The starting design is a 113-residue nanobody (VHH) modelled against a universal stress protein from Alphaproteobacteria, or possibly one domain of it.

Target sequence: MRAALRYACRRALHTGGRVALLRVVEPQEVQHFAMIGKMMAEEARQEAETLLERLATEVNETAGELPVLYVREGVPREELLSLIDEEPLISVLVLAAGTGPEGPGPLVSALTGRYVNRLRIPVTIVPGSLSDRAIDDLT

Starting nanobody: QVQLQESGGGLVQPGGSLRLSCAASGTISSISQMGWYRQAPGKERELVASIFRSGFTLYAESVEGRFTISRDNVKNTLYLQMNSLKPEDTAMYYCRDVPSTSWGQGTQVTVSS

Structure prediction before any mutation:
């Protein structure tokens, strides 16, 4: 996450672009009581908003521009692809890839495999292990 | 989709103040990010201030310390208090639900000596 965010911020800084941050809240598990399910969904949305606000502070400091924040509910792959279709000004997708034995992560795997033909924009995959110095040298 | 209407612009001398208003046709308390944008002649539109549902705010460097964004969820109105205005703040100002693709008419702010 941190490496990909820094890459996106530096690219935006050097190209005059703007960072957009997307957090997808996945559907809650089936609940026995509807009121409990509604409370858990609202808590998940609030947690997503808090996370994006913290990231936005870092983006503003690093890229010098206010980011655009999106909170969506659904399946991460589908909401990401839908947002890209809905927002023509989104021109690059930056994804973090895990570097551990479990592989790069489900979103990276899906978008480099089965779902690659649904992308209309280039994708940059940033290994999570890259240092700030390495990212700065590449950007 | 909430309709937004800007007002409060005008002509002001450098160092002066203005308060912009953005009246909404509906409830704004649930909107996750709202903002004020500006567009100077010959330049691209830029986001200068943002407010989140939680009340957290962020500002562009060029206006930080001088501008204050706020909202009144009872009146469904977003505000931009602009102090210590400079000629470079001259622009058409727009309010928006940040993810939205629609723009209002805007309100003109002119800072001239």
């Amino acid at each position: 996450m941190r490496a990909a965010l820094r890459y996106a911020c530096r690219r935006a800084l050097h190209t005059g672009g703007r960072v957009a941050l997307l957090r997808v809240v996945e559907p809650q598990e089936v609940q026995h009581f509807a009121m409990i399910g509604k409370m858990m969904a609202e808590e998940a949305r609030q947690e997503a908003e808090t996370l994006l606000e913290r990231l936005a502070t870092e983006v503003n400091e690093t890229a010098g521009e206010l980011p655009v924040l999106y909170v969506r509910e659904g399946v991460p792959r589908e909401e990401l692809l839908s947002l890209i279709d809905e927002e023509p000004l989104i021109s690059v997708l930056v994804l973090a890839a895990g570097t551990g034995p479990e592989g790069p992560g489900p979103l990276v795997s899906a978008l480099t495999g089965r779902y690659v033909n649904r992308l209309r924009i280039p994708v940059t995959i940033v290994p999570g292990s890259l240092s700030d110095r390495a990212i700065d040298d590449l950007t | 989709q909430v309709q937004l209407q800007e007002s409060g612009g005008g002509l002001v001398q450098p160092g002066g103040s203005l308060r912009l208003s953005c009246a909404a046709s509906g409830t704004i308390s649930s909107i996750s990010q709202m903002g004020w944008y500006r567009q100077a002649p010959g330049k691209e539109r830029e986001l200068v201030a943002s407010i989140f549902r939680s009340g957290f705010t962020l500002y562009a460097e060029s206006v930080e310390g001088r501008f204050t964004i706020s909202r009144d969820n009872v009146k469904n109105t977003l505000y931009l208090q602009m102090n210590s205005l400079k000629p470079e703040d001259t622009a058409m100002y727009y309010c928006r639900d940040v993810p939205s693709t629609s723009w209002g008419q805007g309100t003109q702010v002119t800072v001239s000596s």

Residues are numbered sequentially along each chain, without an antibody numbering scheme. The nanobody sits across a target helix and a neighbouring strand. Its CDR2 faces the helix, from target E42 to N60, while CDR1 and CDR3 meet the strand around target V68, L69 and Y70. Framework L47 rests on target L66, in the connecting loop. All structures and outcomes here are computational predictions, judged at the interface rather than measured. Each round applies swaps to the incumbent, the best design so far.

Round 1 tests Q33→R in CDR1. Q33 hydrogen-bonds to the backbone of target P67 and L69 and lies against L69. The predicted verdict is reduced binding. The variant has no reliable pose. Glutamine's amide can both donate and accept hydrogen bonds along a strand edge, a pairing that the longer, donor-only arginine probably cannot reproduce.

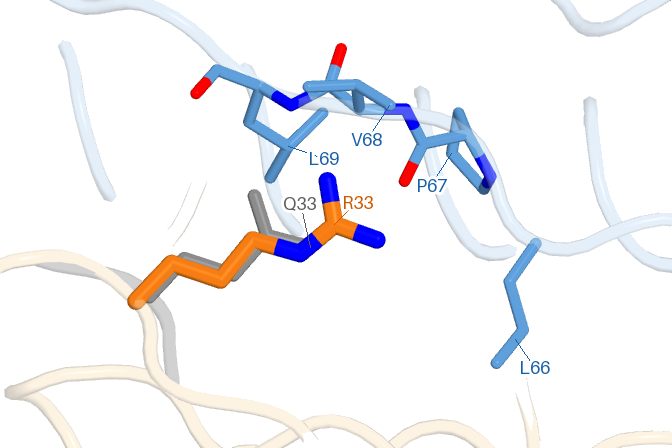
Q33→R is overlaid on the earlier pose beside target L66 to L69, with the old side chain gray, the new one orange and target residues blue. The close-ups each come from a single predicted structure, whose polar contacts are dashed; only those that persist from model to model count as bonds in the text.

Round 2 makes F52→H in CDR2, where the phenyl ring lies against target E53 and L69. The swap is predicted to hurt binding. No dependable placement emerges. A polar imidazole is presumably a poorer partner for the target's leucine.

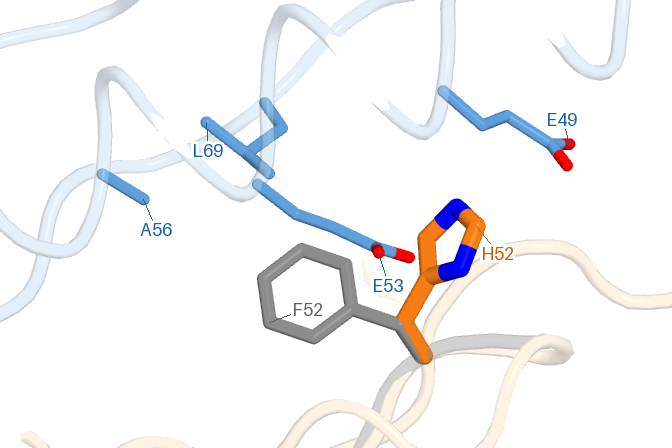
F52→H is overlaid on the earlier pose near target E49, E53, A56 and L69.

Round 3 pairs M34→L in CDR1 with L58→N in CDR2. M34 has no consistent target contact, whereas L58 touches target A56, T57 and L66. The variant's affinity is estimated to be lower than the incumbent's. Its pose is uncertain. Putting an amide on a largely nonpolar patch is a plausible cause, but this round cannot separate the swaps.

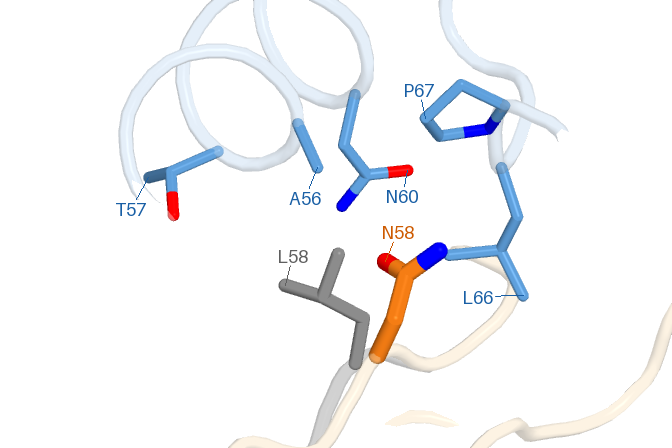
L58→N is overlaid on the earlier pose among target A56, T57, N60, L66 and P67.

Round 4 takes M34→L alone, again replacing a residue with no regular target partner. Benchmarked against the incumbent, it ranks about equally for predicted binding and is not kept. L34 likewise makes no lasting contact, which points to L58→N as the source of the previous loss.

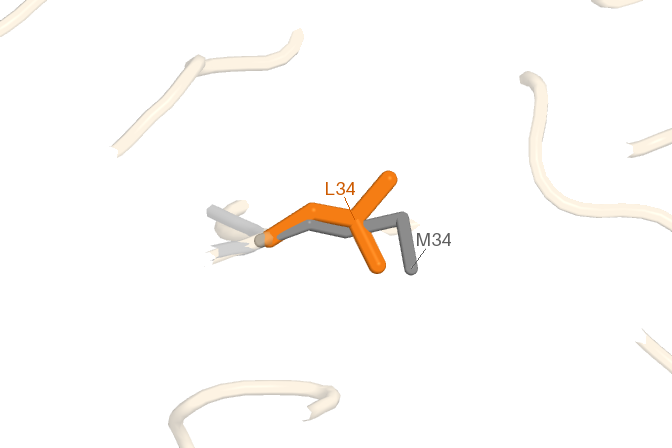
M34→L is shown with the old binder laid onto the new pose and no target residue near enough to draw.

Round 5 combines R53→T and F56→M in CDR2. Binder R53 forms salt bridges with target E42 and E49, and F56 leans on target E53. Relative to the incumbent, the modelled interaction is weaker. The variant cannot be placed with confidence. Threonine gives up the charge that complements the acidic helix and methionine gives up a flat ring, so either could be responsible.

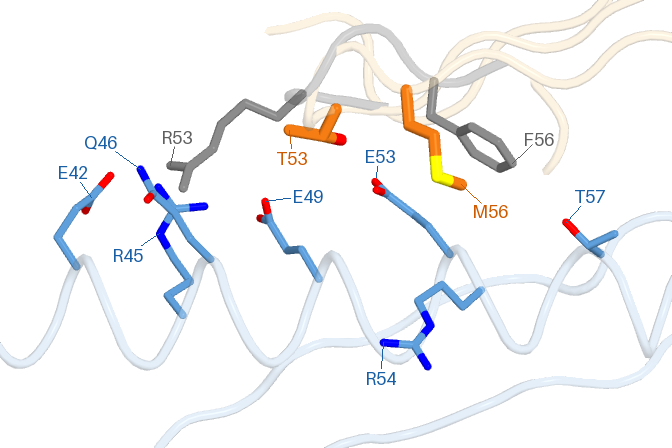
R53→T and F56→M appear beside target helix residues including E42, E49 and E53.

Round 6 introduces S54→R in CDR2 and T101→H in CDR3. S54 hydrogen-bonds to target E53, while T101 only grazes target E87. The computed verdict is reduced binding. No clear pose results. Although arginine suits an acidic surface in charge, it may be too long for a spot served by a short hydroxyl. The histidine's share is unknown.

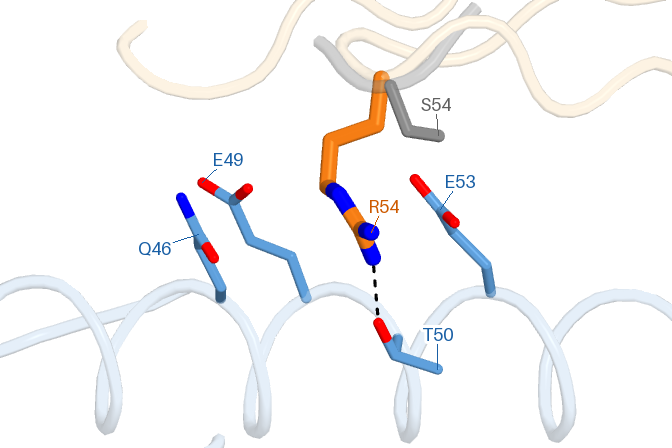
S54→R is shown near target Q46, E49, T50 and E53.

Round 7 tries S50→A in CDR2, where the serine just brushes target L66. In the prediction, this neither helps nor hurts appreciably. A50 settles against L66, and binder F52 gains contact with target A56. These additions appear too minor to matter, and the starting design remains the incumbent.

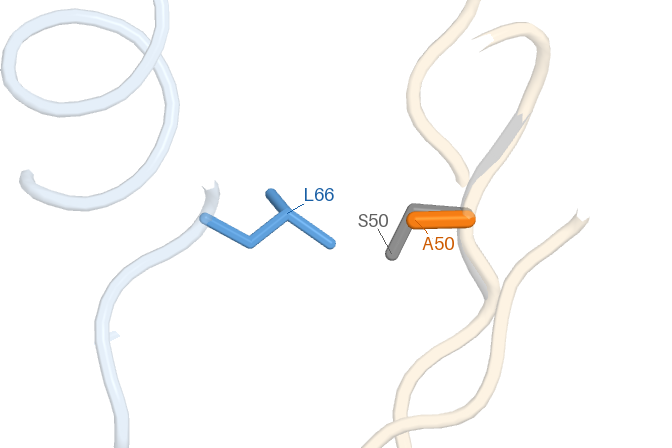
S50→A is shown beside target L66, with the old binder laid onto the new pose.

Round 8 joins M34→L with F52→M. M34 has no stable target contact, and F52 rests on target E53 and L69. Affinity is estimated to be higher than the incumbent's, and both swaps are carried forward. L34 still finds no regular partner, while M52 keeps L69 and loses E53. Since M34→L alone was neutral, F52→M is the likely contributor. The contacts do not explain the gain, though a flexible, nonpolar side chain may fit here better than either phenylalanine or histidine.

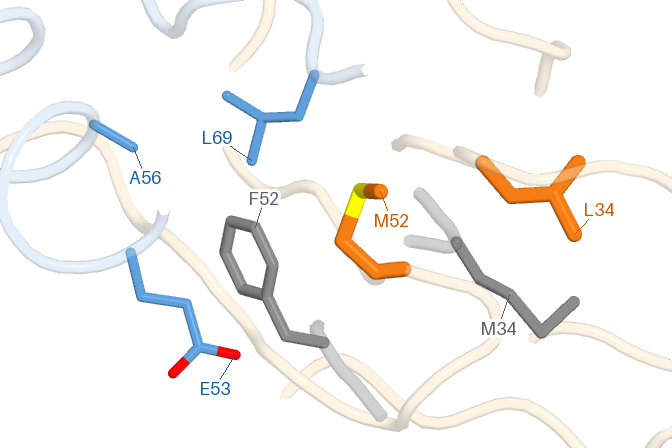
F52→M and M34→L are shown with target E53, A56 and L69.

Round 9 applies M52→F and F56→Y. In the incumbent, M52 touches target L69 and F56 touches target E53. The variant ranks lower for predicted binding. F52 again contacts both E53 and L69, and Y56 stays on E53 while adding a hydrogen bond to target T57. Undoing the methionine could account for the drop by itself, and the new bond evidently does not compensate.

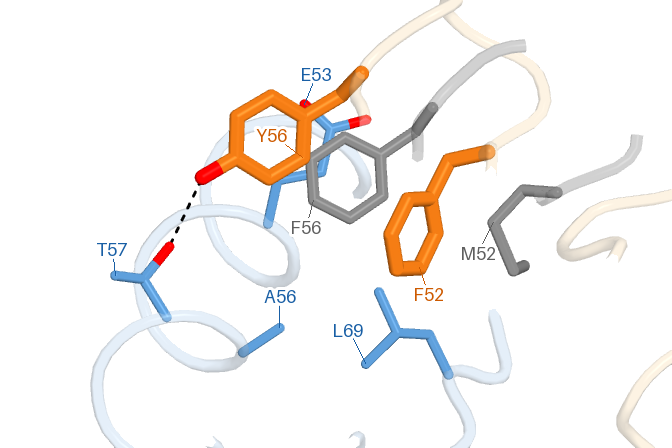
F56→Y and M52→F are shown against target E53, A56, T57 and L69.

Round 10 makes P99→R in CDR3, where the proline now lies against target V68. The modelled interaction becomes much weaker. The variant lacks a credible pose. A long, charged side chain probably fits badly against this hydrophobic stretch of strand, and removing proline may also loosen the loop.

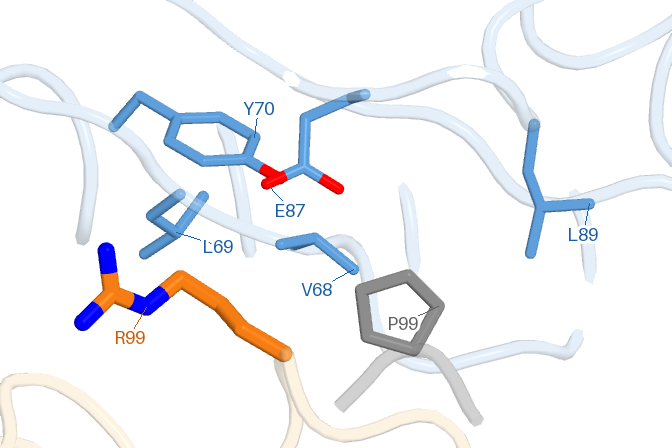
P99→R is shown near target V68, L69, Y70, E87 and L89.

Round 11 couples M52→F with F56→S, replacing the residues that rest on target L69 and E53, respectively. The predicted verdict is sharply reduced binding. F52 touches E53 and L69, and S56 hydrogen-bonds to E53. Elsewhere, binder Q33 loses its bonds to the target backbone, P99 leaves target V68, and binder E46 comes near the like-charged target E65. This variant differs from that of round 9 only at position 56, so the steeper fall suggests that a ring there supports the whole pose in a way serine cannot.

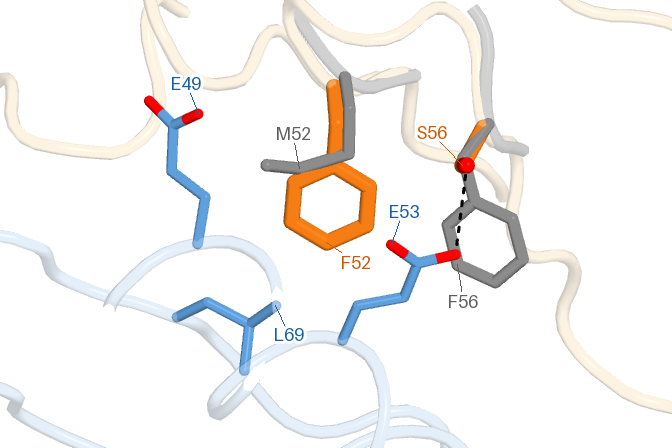
M52→F and F56→S are shown near target E49, E53 and L69, with the old binder laid onto the new pose.

Round 12 tests F56→Y with P99→M. F56 contacts target E53, and P99 contacts target V68. The pair is predicted to hurt binding severely. No trustworthy placement is found. Tyrosine was compatible with a defined pose in round 9, which casts suspicion on the long methionine, but neither swap is isolated.

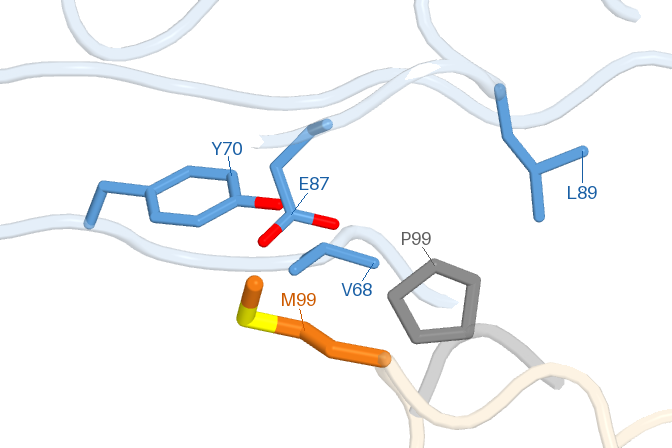
P99→M is shown near target V68, Y70, E87 and L89.

Round 13 makes S50→K and Y59→F in CDR2. S50 lies at the edge of target L66, and the backbone of Y59 hydrogen-bonds to target N60. Affinity is estimated to be far below the incumbent's. The pose is unresolved. Phenylalanine retains the same backbone groups, so the likelier culprit is lysine, which brings bulk and charge to a position that accommodates serine or alanine. The pairing leaves this unproven.

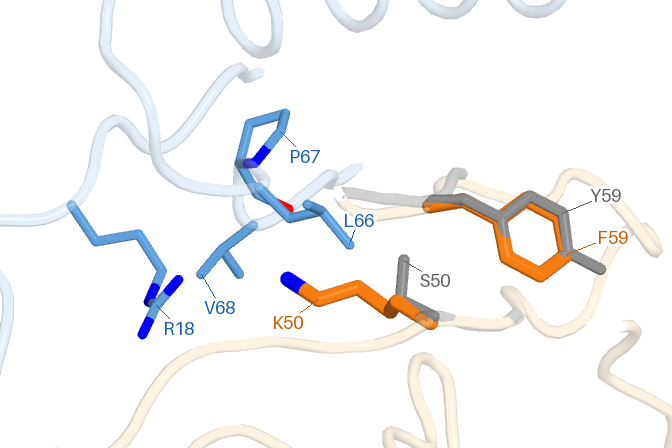
S50→K and Y59→F are overlaid on the earlier pose near target R18, L66, P67 and V68.

Round 14 tries S32→T in CDR1, where the serine makes only glancing contact with target L69. The variant ranks far higher for predicted binding and becomes the incumbent. T32 hydrogen-bonds to target R45 and E49 and also presses against E49. Binder L58 gains contact with target N60, while P99 loses V68. Threonine keeps the hydroxyl and adds a methyl branch, which may orient that hydroxyl toward the helix and improve the local fit.

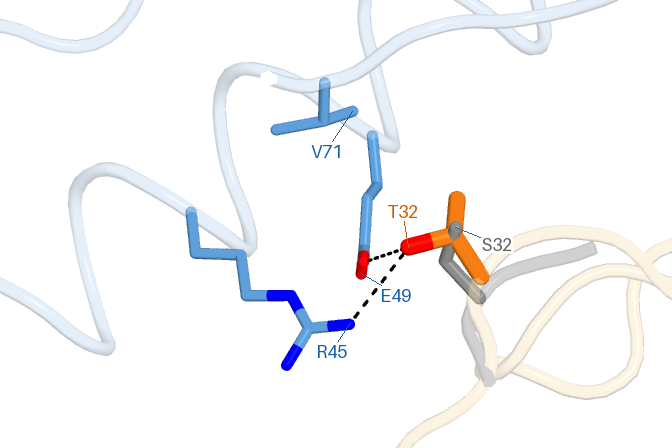
S32→T is shown beside target R45, E49 and V71, with the old binder laid onto the new pose.

Round 15 combines S30→I in CDR1 with P99→L. The backbone of S30 hydrogen-bonds to target R45, and P99 now rests on target Y70. Relative to the incumbent, the modelled interaction is weaker. I30 and L99 both preserve those contacts, but binder T32 loses its hydrogen bond to target E49. Added bulk at either site may disturb the fit, although the contacts do not show which.

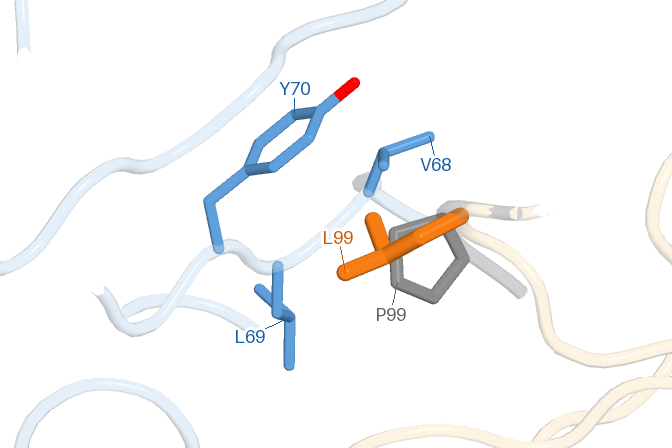
P99→L is shown beside target V68, L69 and Y70.

Round 16 takes L58→N alone. L58 spans target A56, T57, N60 and L66. The computed verdict is greatly reduced binding. N58 hydrogen-bonds to N60 and still touches L66, but no longer reaches A56 or T57. In line with round 3, a polar bond appears to be a poor substitute for leucine's hydrophobic coverage of this patch.

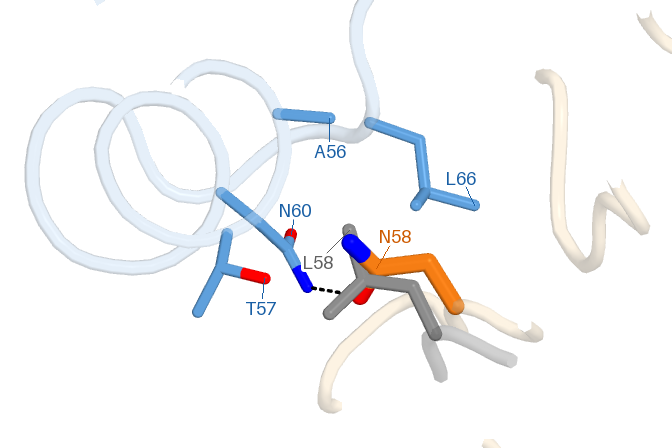
L58→N is shown among target A56, T57, N60 and L66.

Round 17 tests P99→N, replacing the proline that lies against target Y70. The swap is predicted to leave binding about the same and is not kept. N99 stays on Y70 and adds a hydrogen bond to the backbone of target L69, while binder T32 loses both its bond to and its packing on target E49. Gain and loss may cancel. The result suggests that proline itself is dispensable if the replacement is compact and can pair with the strand.

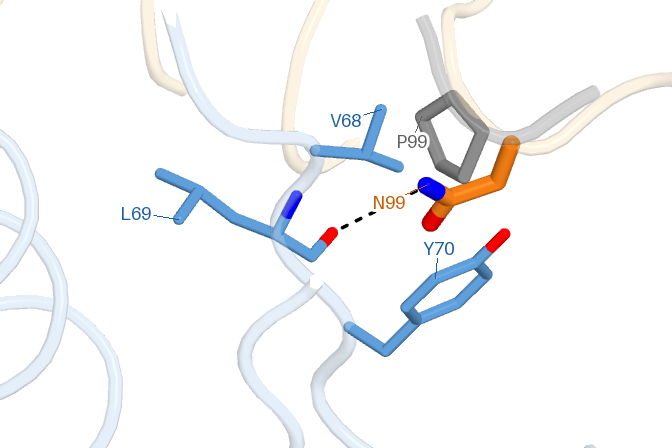
P99→N is shown beside target V68, L69 and Y70.

The best design overall comes from round 14 and carries S32→T, M34→L and F52→M. Its predicted binding is far better than that of the starting design, with moderate confidence in the modelled interface.

Final nanobody: QVQLQESGGGLVQPGGSLRLSCAASGTISSITQLGWYRQAPGKERELVASIMRSGFTLYAESVEGRFTISRDNVKNTLYLQMNSLKPEDTAMYYCRDVPSTSWGQGTQVTVSS

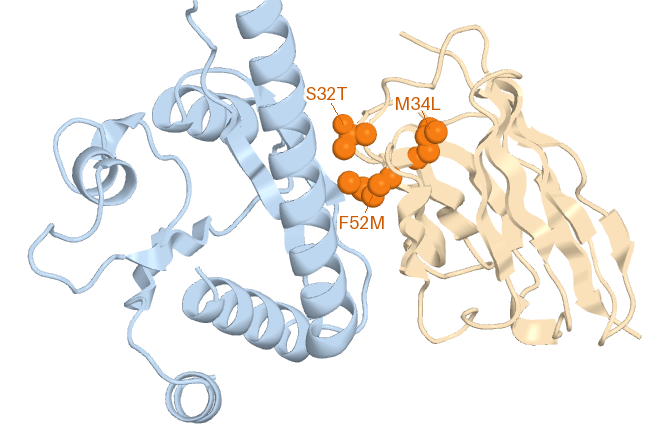
The final complex shows the target in pale blue and the binder in pale orange, with side chains that differ from the start as orange spheres.

For this target, the predictions favor polar contacts to the charged part of the helix, combined with hydrophobic contacts toward the loop and strand. Binder position 32 does best with threonine, whose hydroxyl reaches target R45 and E49. Glutamine at 33 pairs with the backbone of target P67 and L69. Methionine is preferred at 52, where in the final model it touches target E49, E53 and L69. Leucine at 58 covers target A56, T57, N60 and L66, and an aromatic ring at 56 rests on target E53. Binder R53, bridging to target E42 and E49, and S54, bonded to target E53, are worth retaining, though neither is tested alone. Position 99 accepts proline or asparagine against target Y70, position 50 appears to need a small residue, and methionine and leucine are interchangeable at 34 in the starting design.

The predictions argue against arginine at 33 or 99, histidine at 52, asparagine at 58 and serine at 56. Paired swaps also cast doubt on long side chains at 50, 54 and 99. Above all, they discourage trading a well-seated nonpolar side chain for a new hydrogen bond, an exchange that accompanies large predicted losses at both 56 and 58.